# Antibody loops against an Actinomycetes helix-turn-helix protein

The target is a helix-turn-helix domain-containing protein from Actinomycetes.

Target sequence: MDELVALYGAGLSIAEVSRKFGIYTRTAAAHLVRRSVSLRQRGLALADTPEAVRLYVSGLTLVEVGLRFGVSQQAVRRAVAAAGVEIRPRGRRAKERLT

Starting antibody Fv, numbered sequentially along each chain: VH: QVQLVQSGAEVKETGESLNISCKVSGNSFTIDFISWVRQMPGNGLEWMGRIFLGRPYINYRPSFQGHVTISADKSTSTAYLQWRSLKASDTAMYYCAREGYPPRGNRRSTYDRNIWGQGTMVTVSS VL: EIVMTQSPLTLPVTPGAPASISCRSSQSLLLAGGFALLDWYLQKPGQSPQLLIYLKSNRYSGVPDRFSGSGSGTDFTLKISRVEAEDVGVYYCMQLLKNSDFGQGTRLEIK

In silico complex, binder last:
């Protein structure tokens, strides 16, 4: 269960952690609360929008940014689009190269 | 808290290879970009490139692509800047940085999301 | 490719006086909601750079309120309402829209 707390702190959502450990979301949430971990909001908090935009513009995918904040890619998409940033086409990362 | 600790100063000759490092230390579960910034003596800051520690994704400033290699070892949380063959014009201070903004709604975190290493002075004589 | 141009390159200021540093980008950095993809850094003598203002106008943690940022999509200003001796150093703007890049720097000096 220390891994559950670490993954949540690294940005995985309750749903993602629940799926990884094969437990209900309420069980995962209860475990985090027992460890004094503050739970994130379902949507992207307004206070987190600037960092989410920076990460996206720097090259992270919507999924990766969502993992960082514990929200869906659609929540990130809405926040980034609302900030006026053009959304890159799905299924293709702009100019990404393997090294 | 979280610190970026760079390898020590280097004195080298033209044509030699070099690898300098930037270790992320402290108790951090956040995966973010690490950037490299050059400052030649008496000059301003030049962004060289960034690497995402979560997967192999590197952006280079075009003028540095092919001259340096940016890499990372995720298992040790260390980013690297490498030269195959140093030039005298590589004499500079090199900074690594984790660039980020403070979380406005997180009162429990003392995380400083914008953190710079102490710098690595590289001197290349001909 | 975004060109960042700062002015002035050297700024002598009397202690206690206001200071204003300009940064111009070759492309708009504007986001909705009053943000722009532009940060301001200070490098004090012998130190690593430190973030002062992020996304045009947000003061970083611990930065005194005498520092403020403003601007449009291509023209940005860093203001210091009353310059103190500890404010000496080189000020850089940095764009975040396409990779990153710094302006040339503005050296603030006490005269």
């Amino acid at each position: 269960m220390d891994e559950l707390v670490a993954l949540y702190g690294a940005g995985l959502s309750i749903a993602e952690v629940s799926r990884k450990f094969g437990i209900y979301t309420r069980t995962a949430a209860a475990h985090l609360v027992r460890r004094s971990v503050s739970l994130r909001q379902r949507g992207l908090a307004l206070a987190d929008t600037p960092e989410a935009v920076r990460l996206y513009v720097s090259g992270l995918t919507l999924v990766e940014v969502g993992l960082r904040f514990g929200v869906s890619q659609q929540a990130v998409r809405r926040a980034v689009a609302a900030a006026g940033v053009e959304i890159r086409p799905r299924g293709r990362r702009a100019k990404e190269r393997l090294t | 808290q979280v610190q970026l600790v760079q390898s020590g100063a280097e004195v080298k000759e033209t044509g030699e290879s070099l690898n300098i490092s930037c270790k992320v230390s402290g108790n951090s579960f956040t995966i973010d970009f690490i950037s490299w910034v050059r400052q030649m003596p008496g000059n301003g800051l030049e962004w060289m490139g960034r690497i995402f520690l979560g997967r192999p994704y590197i952006n280079y400033r075009p003028s540095f692509q092919g001259h340096v290699t940016i890499s990372a070892d995720k298992s040790t949380s260390t980013a690297y800047l490498q030269w195959r063959s140093l030039k005298a014009s590589d004499t500079a201070m090199y900074y690594c940085a984790r660039e980020g903004y403070p979380p406005r709604g997180n009162r429990r975190s003392t995380y400083d999301r914008n953190i710079w290493g102490q710098g690595t002075m590289v001197t290349v004589s001909s | 490719e975004i060109v960042m141009t700062q002015s002035p390159l050297t700024l002598p200021v009397t202690p206690g006086a206001p200071a204003s540093i300009s940064c111009r980008s070759s492309q708009s950095l504007l986001l909705a909601g009053g943000f722009a993809l532009l940060d301001w850094y200070l490098q004090k003598p012998g130190q690593s750079p430190q973030l002062l203002i992020y996304l045009k106008s947000n003061r970083y943690s611990g930065v005194p309120d005498r520092f403020s940022g403003s601007g449009s999509g291509t023209d940005f200003t860093l203001k210091i309402s009353r310059v103190e001796a500890e404010d000496v150093g080189v000020y850089y703007c940095m764009q975040l829209l396409k990779n990153s890049d710094f302006g040339q720097g503005t050296r603030l000096e006490i005269k």

All structures and binding outcomes here are computational estimates, and none has been measured.

## Heavy CDR-H3

Problem: What does heavy P103R do to the starting design?

Solution: The predicted effect is positive, so this mutant becomes the parent sequence, the baseline for comparison. Proline only grazes target D48, whereas arginine hydrogen-bonds to the backbone of target R68, suggesting that its reach helps. Light F35 gains target A83, while light L37 loses target V57.

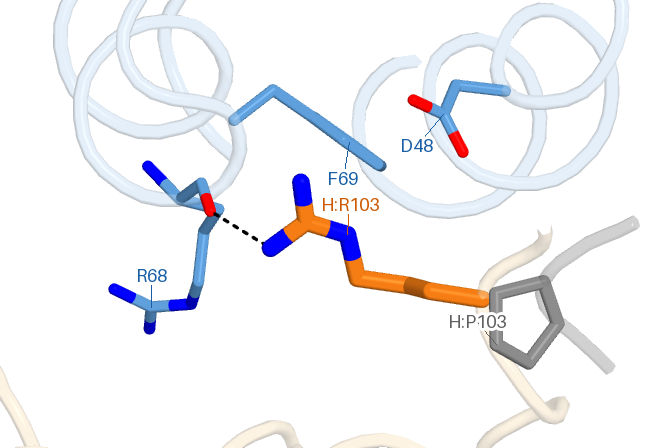
Heavy P103R near target D48, R68 and F69, with the old side chain gray, the new one orange and target residues blue. The close-ups each come from a single predicted structure, whose polar contacts are dashed; the description keeps to bonds found in a majority of the models.

Problem: How does removing a hydroxyl with heavy Y101F affect the complex?

Solution: The mutant ranks worse. Tyrosine packs against target E51 and R54. In a shifted pose, phenylalanine meets target E51 and F69 and forms a backbone hydrogen bond to R68. Heavy R50 loses target S58 and heavy R113 approaches the like-charged target R54, possibly outweighing those gains.

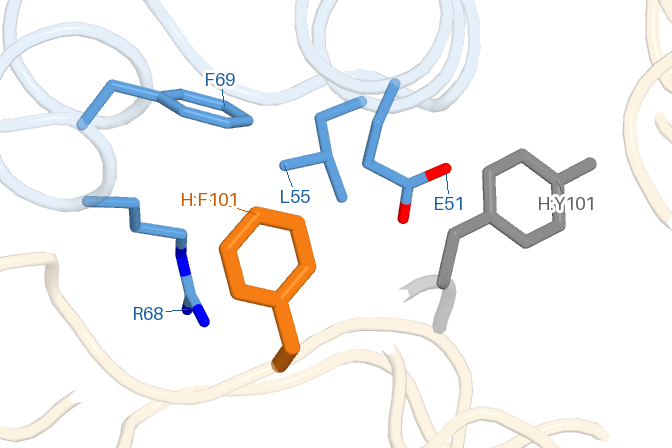
Heavy Y101F near target E51, L55, R68 and F69, with the old binder laid onto the new pose.

## CDR-H2 and the light-chain loops

Problem: What follows from heavy I58V in CDR-H2?

Solution: The substitution is predicted to be neutral and is not kept. Isoleucine brushes target L98 and valine brushes target K95, E96 and R97, so the missing methyl probably matters little.

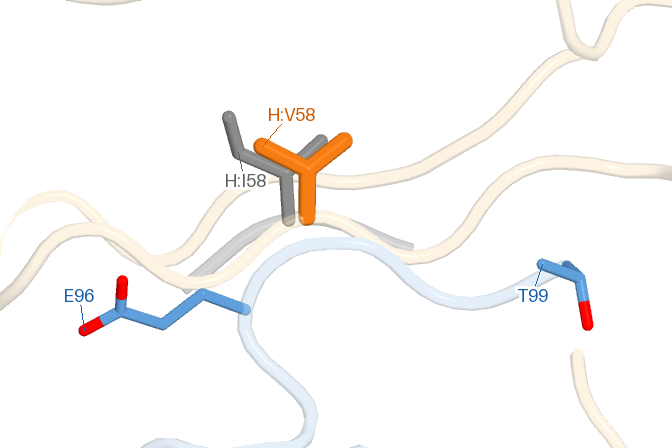
Heavy I58V beside target E96 and T99.

Problem: How does light L37K in CDR-L1 fare?

Solution: It is a far poorer predicted binder. Leucine rests against target R54, while the lysine mutant cannot be placed with confidence. Repulsion between lysine and arginine is a plausible cause, though no reliable structure confirms it.

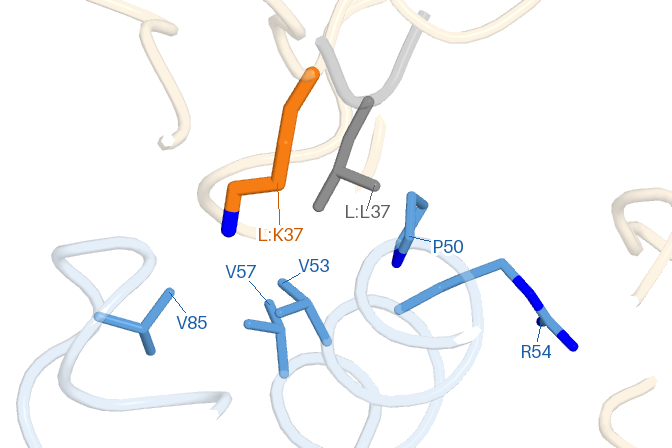
Light L37K among target P50, V53, R54, V57 and V85.

Problem: What is the effect of light L97T in CDR-L3?

Solution: The predicted effect is negative. Leucine skims target V57, and threonine skims V57 and S58. The pose moves, adding backbone hydrogen bonds from CDR-H3 but separating light F35 from target A83. A smaller, polar residue may suit this valine less well.

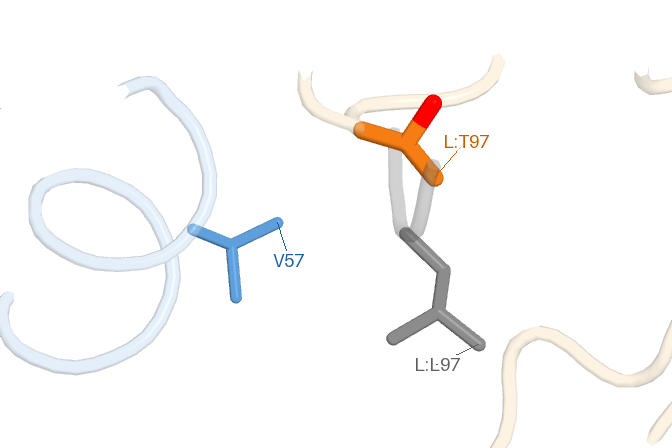
Light L97T beside target V57.

Problem: What happens when heavy N59D adds a charge to CDR-H2?

Solution: The mutant ranks worse. Both residues make only glancing contact with target S58. As the pose shifts, heavy Y57 gains target R93 and heavy F33 loses target G59, but the contacts give no clear cause.

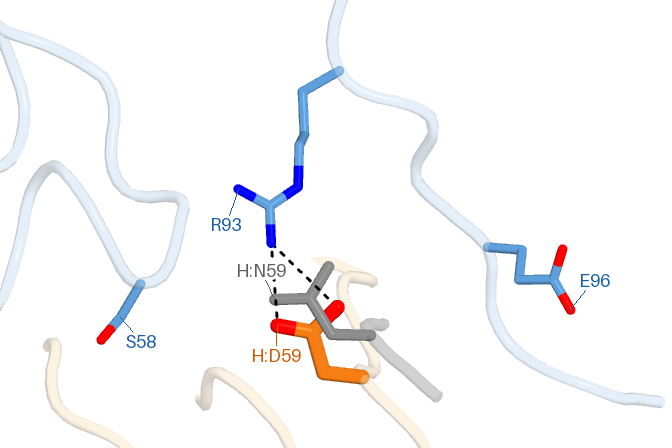
Heavy N59D near target S58, R93 and E96.

Problem: How does the neighboring heavy Y57D compare with the parent sequence?

Solution: It is predicted to destabilize the complex. Tyrosine lies against target G59, whereas aspartate has no lasting contact. Glycine leaves its backbone open to a flat ring, and although heavy F52 picks up target S58 and G59, it apparently cannot compensate.

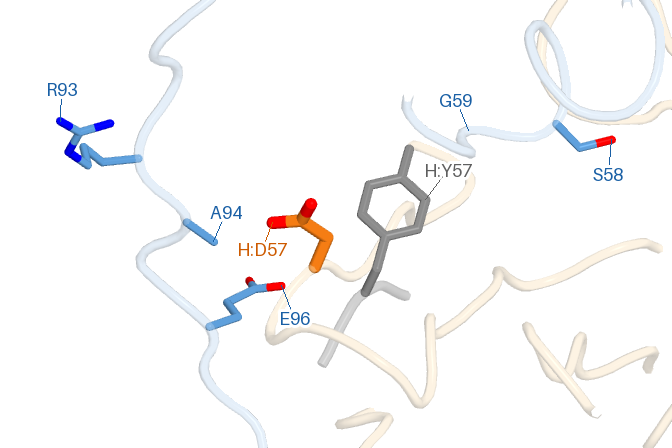
Heavy Y57D near target S58, G59, R93, A94 and E96.

## The CDR3 loops and their heavy-chain neighbors

Problem: What does heavy Y111M in CDR-H3 change?

Solution: The mutant ranks about the same, and the parent sequence stays. Neither residue holds a contact with the target, which probably explains the indifference.

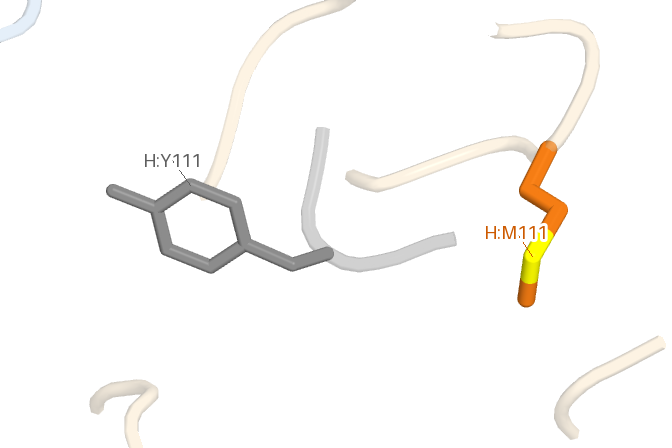
Heavy Y111M, with the old binder laid onto the new pose and no target residue close enough to draw.

Problem: How does a ring fare in CDR-L3, with light L97Y?

Solution: The substitution is predicted to be deleterious. Tyrosine, like leucine, only brushes target V57. Heavy R103 and D112 gain salt bridges with target D48 and R68, respectively, but heavy R50 loses target S58 and light F35 loses target A83. The lost packing may matter more.

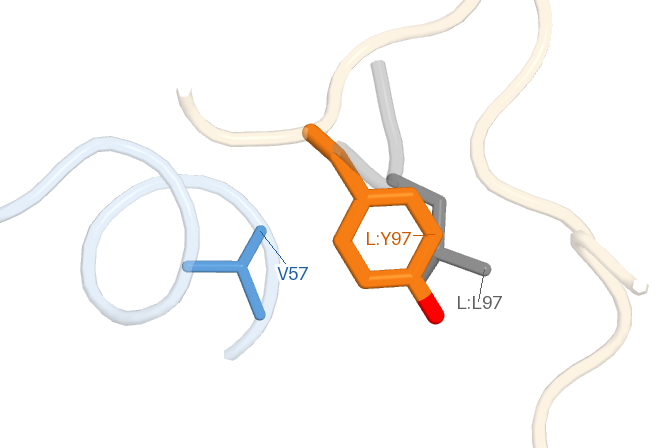
Light L97Y beside target V57.

Problem: What comes of heavy F33L in CDR-H1?

Solution: This mutant is a poorer predicted binder. Phenylalanine spans target S58, G59 and L60, while leucine keeps only L60, so the ring's breadth seems important. Heavy R50 also ends up near the like-charged target R54.

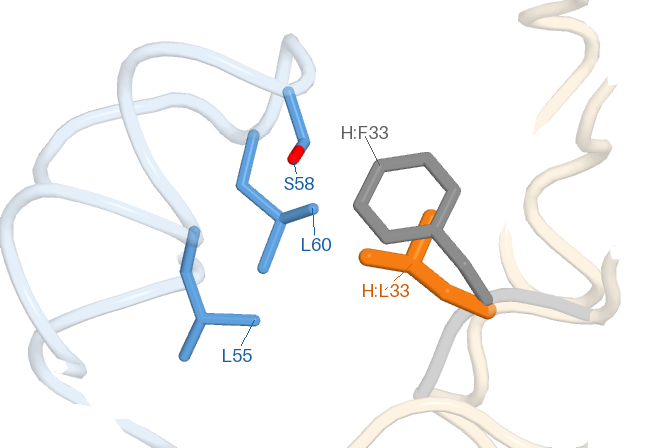
Heavy F33L near target L55, S58 and L60, with the old binder laid onto the new pose.

Problem: What does shortening an acid in CDR-H3 with heavy E99D do?

Solution: The predicted effect is negative. Glutamate hardly reaches target R54, whereas aspartate forms a salt bridge with it. However, the pose shifts, heavy R50 loses target S58 and heavy R104 loses target A47. The ion pair may cost more in fit than it returns.

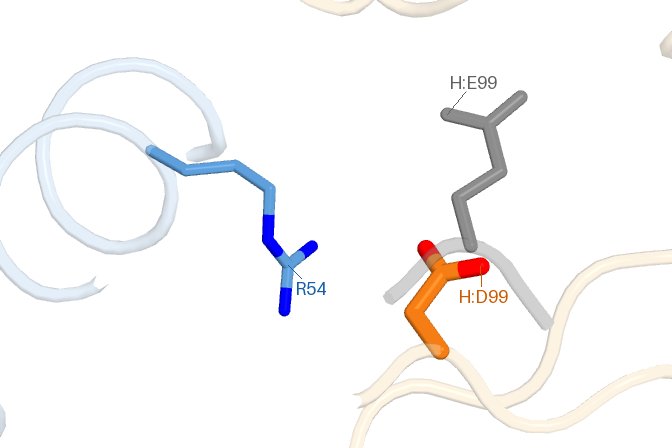
Heavy E99D beside target R54.

Problem: How does light L97E rank?

Solution: It ranks worse. Glutamate keeps leucine's faint contact with target V57, so the contacts explain little. Together with threonine and tyrosine, it suggests that polar groups suit this position poorly.

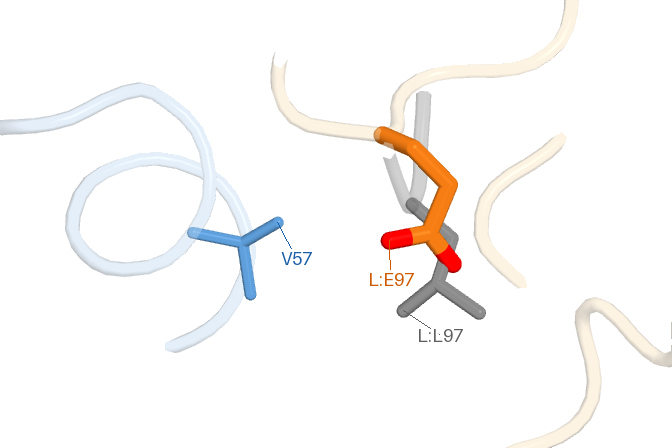
Light L97E beside target V57.

Problem: What is predicted for heavy Y57A?

Solution: The substitution is predicted to be deleterious. Packing against target G59 disappears, the pose moves, and alanine merely grazes target L98. Since aspartate also ranks worse here, losing the ring is the likely shared cause.

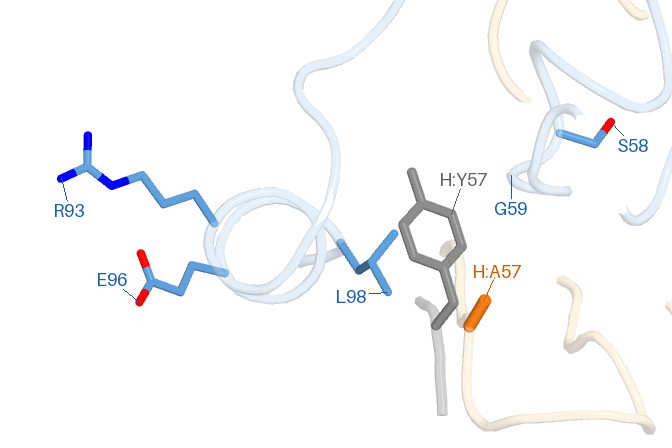
Heavy Y57A near target S58, G59, R93, E96 and L98.

## CDR-H3 and CDR-L1

Problem: What follows from reversing a charge with heavy E99R?

Solution: It is predicted to stabilize the complex and joins heavy P103R in the parent sequence. Where glutamate only skims target R54, arginine packs against it despite their like charges and forms a salt bridge with target E51. In the shifted pose, heavy Y101 leaves R54, packs on target D48 and F69, and hydrogen-bonds to D48. Given the aspartate result, reaching E51 seems more useful than pairing with R54.

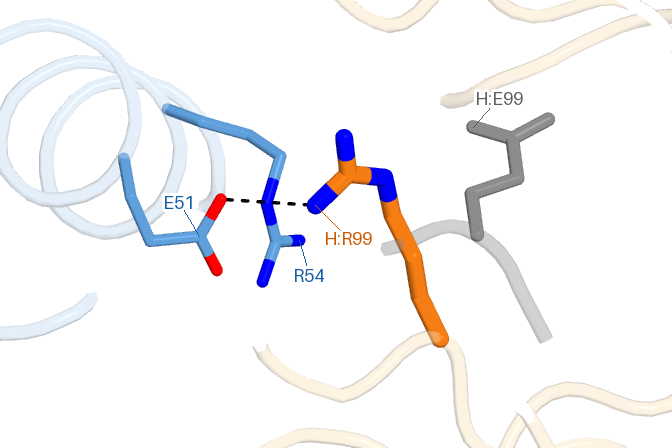
Heavy E99R beside target E51 and R54.

Problem: How does heavy Y101F behave in this new parent sequence?

Solution: Again it is a poorer predicted binder. Phenylalanine packs against target E51, R68 and F69 but lacks tyrosine's hydrogen bond to D48. The pose shifts, and heavy D112 loses its salt bridge with target R68. The pose moves in both backgrounds, so the hydroxyl may help seat the loop.

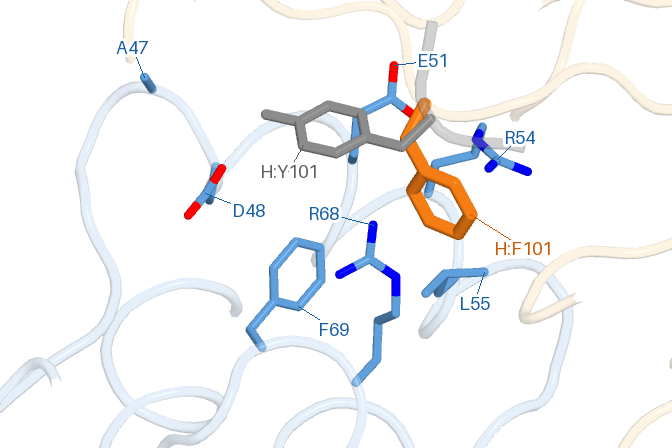
Heavy Y101F among target A47, D48, E51, R54, L55, R68 and F69.

Problem: What does light L31F in CDR-L1 do?

Solution: The substitution is predicted to be beneficial and enters the parent sequence. Leucine packs against target V85, while phenylalanine covers both V53 and V85, probably burying more nonpolar surface. Light L97 also settles against target V57, and heavy Y101 hydrogen-bonds to the backbone of target A47.

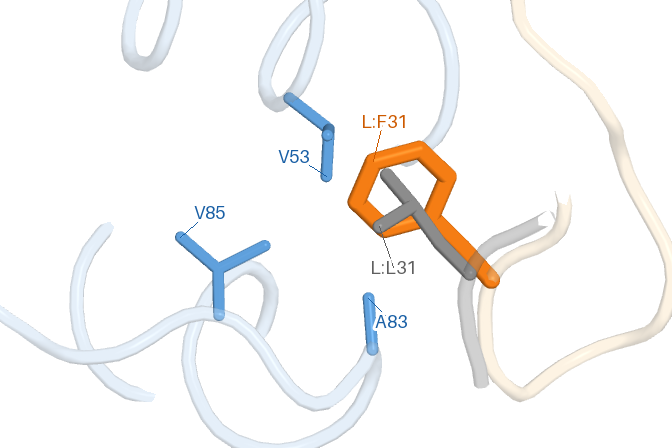
Light L31F near target V53, A83 and V85.

Problem: What is the effect of heavy P102I in CDR-H3?

Solution: The mutant ranks worse. Neither residue has a persistent target contact, but the adjacent heavy R103 moves from target A47 to D48. Proline's rigidity may help shape the loop, though the contacts leave this open.

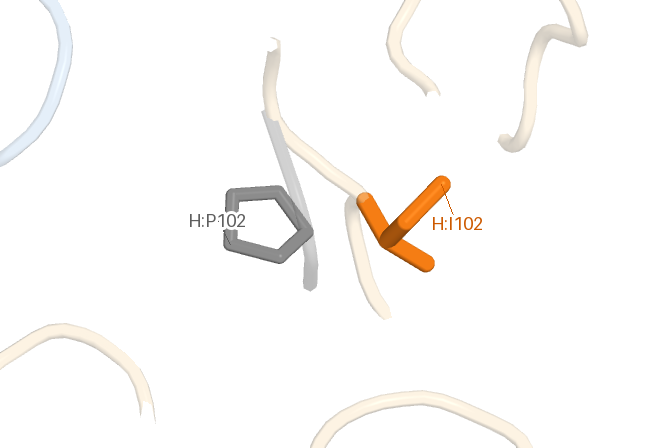
Heavy P102I, with no target residue close enough to draw.

## The whole interface

The best design combines heavy E99R/P103R with light L31F and is a far better predicted binder than the start, with a confidently modelled interface.

Its sequence: VH: QVQLVQSGAEVKETGESLNISCKVSGNSFTIDFISWVRQMPGNGLEWMGRIFLGRPYINYRPSFQGHVTISADKSTSTAYLQWRSLKASDTAMYYCARRGYPRRGNRRSTYDRNIWGQGTMVTVSS VL: EIVMTQSPLTLPVTPGAPASISCRSSQSLLFAGGFALLDWYLQKPGQSPQLLIYLKSNRYSGVPDRFSGSGSGTDFTLKISRVEAEDVGVYYCMQLLKNSDFGQGTRLEIK

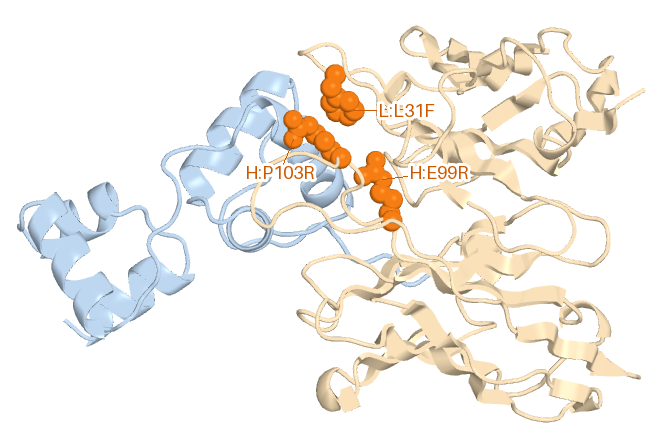
The final complex, with the target pale blue, the binder pale orange and side chains that differ from the start as orange spheres.

Around target A47, D48 and E51, the predictions favor long basic side chains and a hydrogen-bonding ring. Heavy R99 pairs with E51, heavy Y101 bonds to A47 and D48, and heavy R103 now packs on A47, having lost its early bond to target R68. Heavy P102 is best retained between them.

Along target S58, G59 and L60, they favor aromatic rings at heavy F33 and Y57, supported by heavy R50, F52 and R55, the last also pairing with target E64. Nonpolar light-chain residues suit the remaining surface: F31 on target V53 and V85, F35 on P50, V53 and A83, L37 on R54, and L97 on V57.

Heavy positions 58 and 111 tolerate the substitutions tried. Above all, the predictions argue against lysine at light 37. They also disfavor polar groups at light 97, aspartate at heavy 59 or 99, losing the rings at heavy 33 and 57, and removing the hydroxyl of heavy Y101.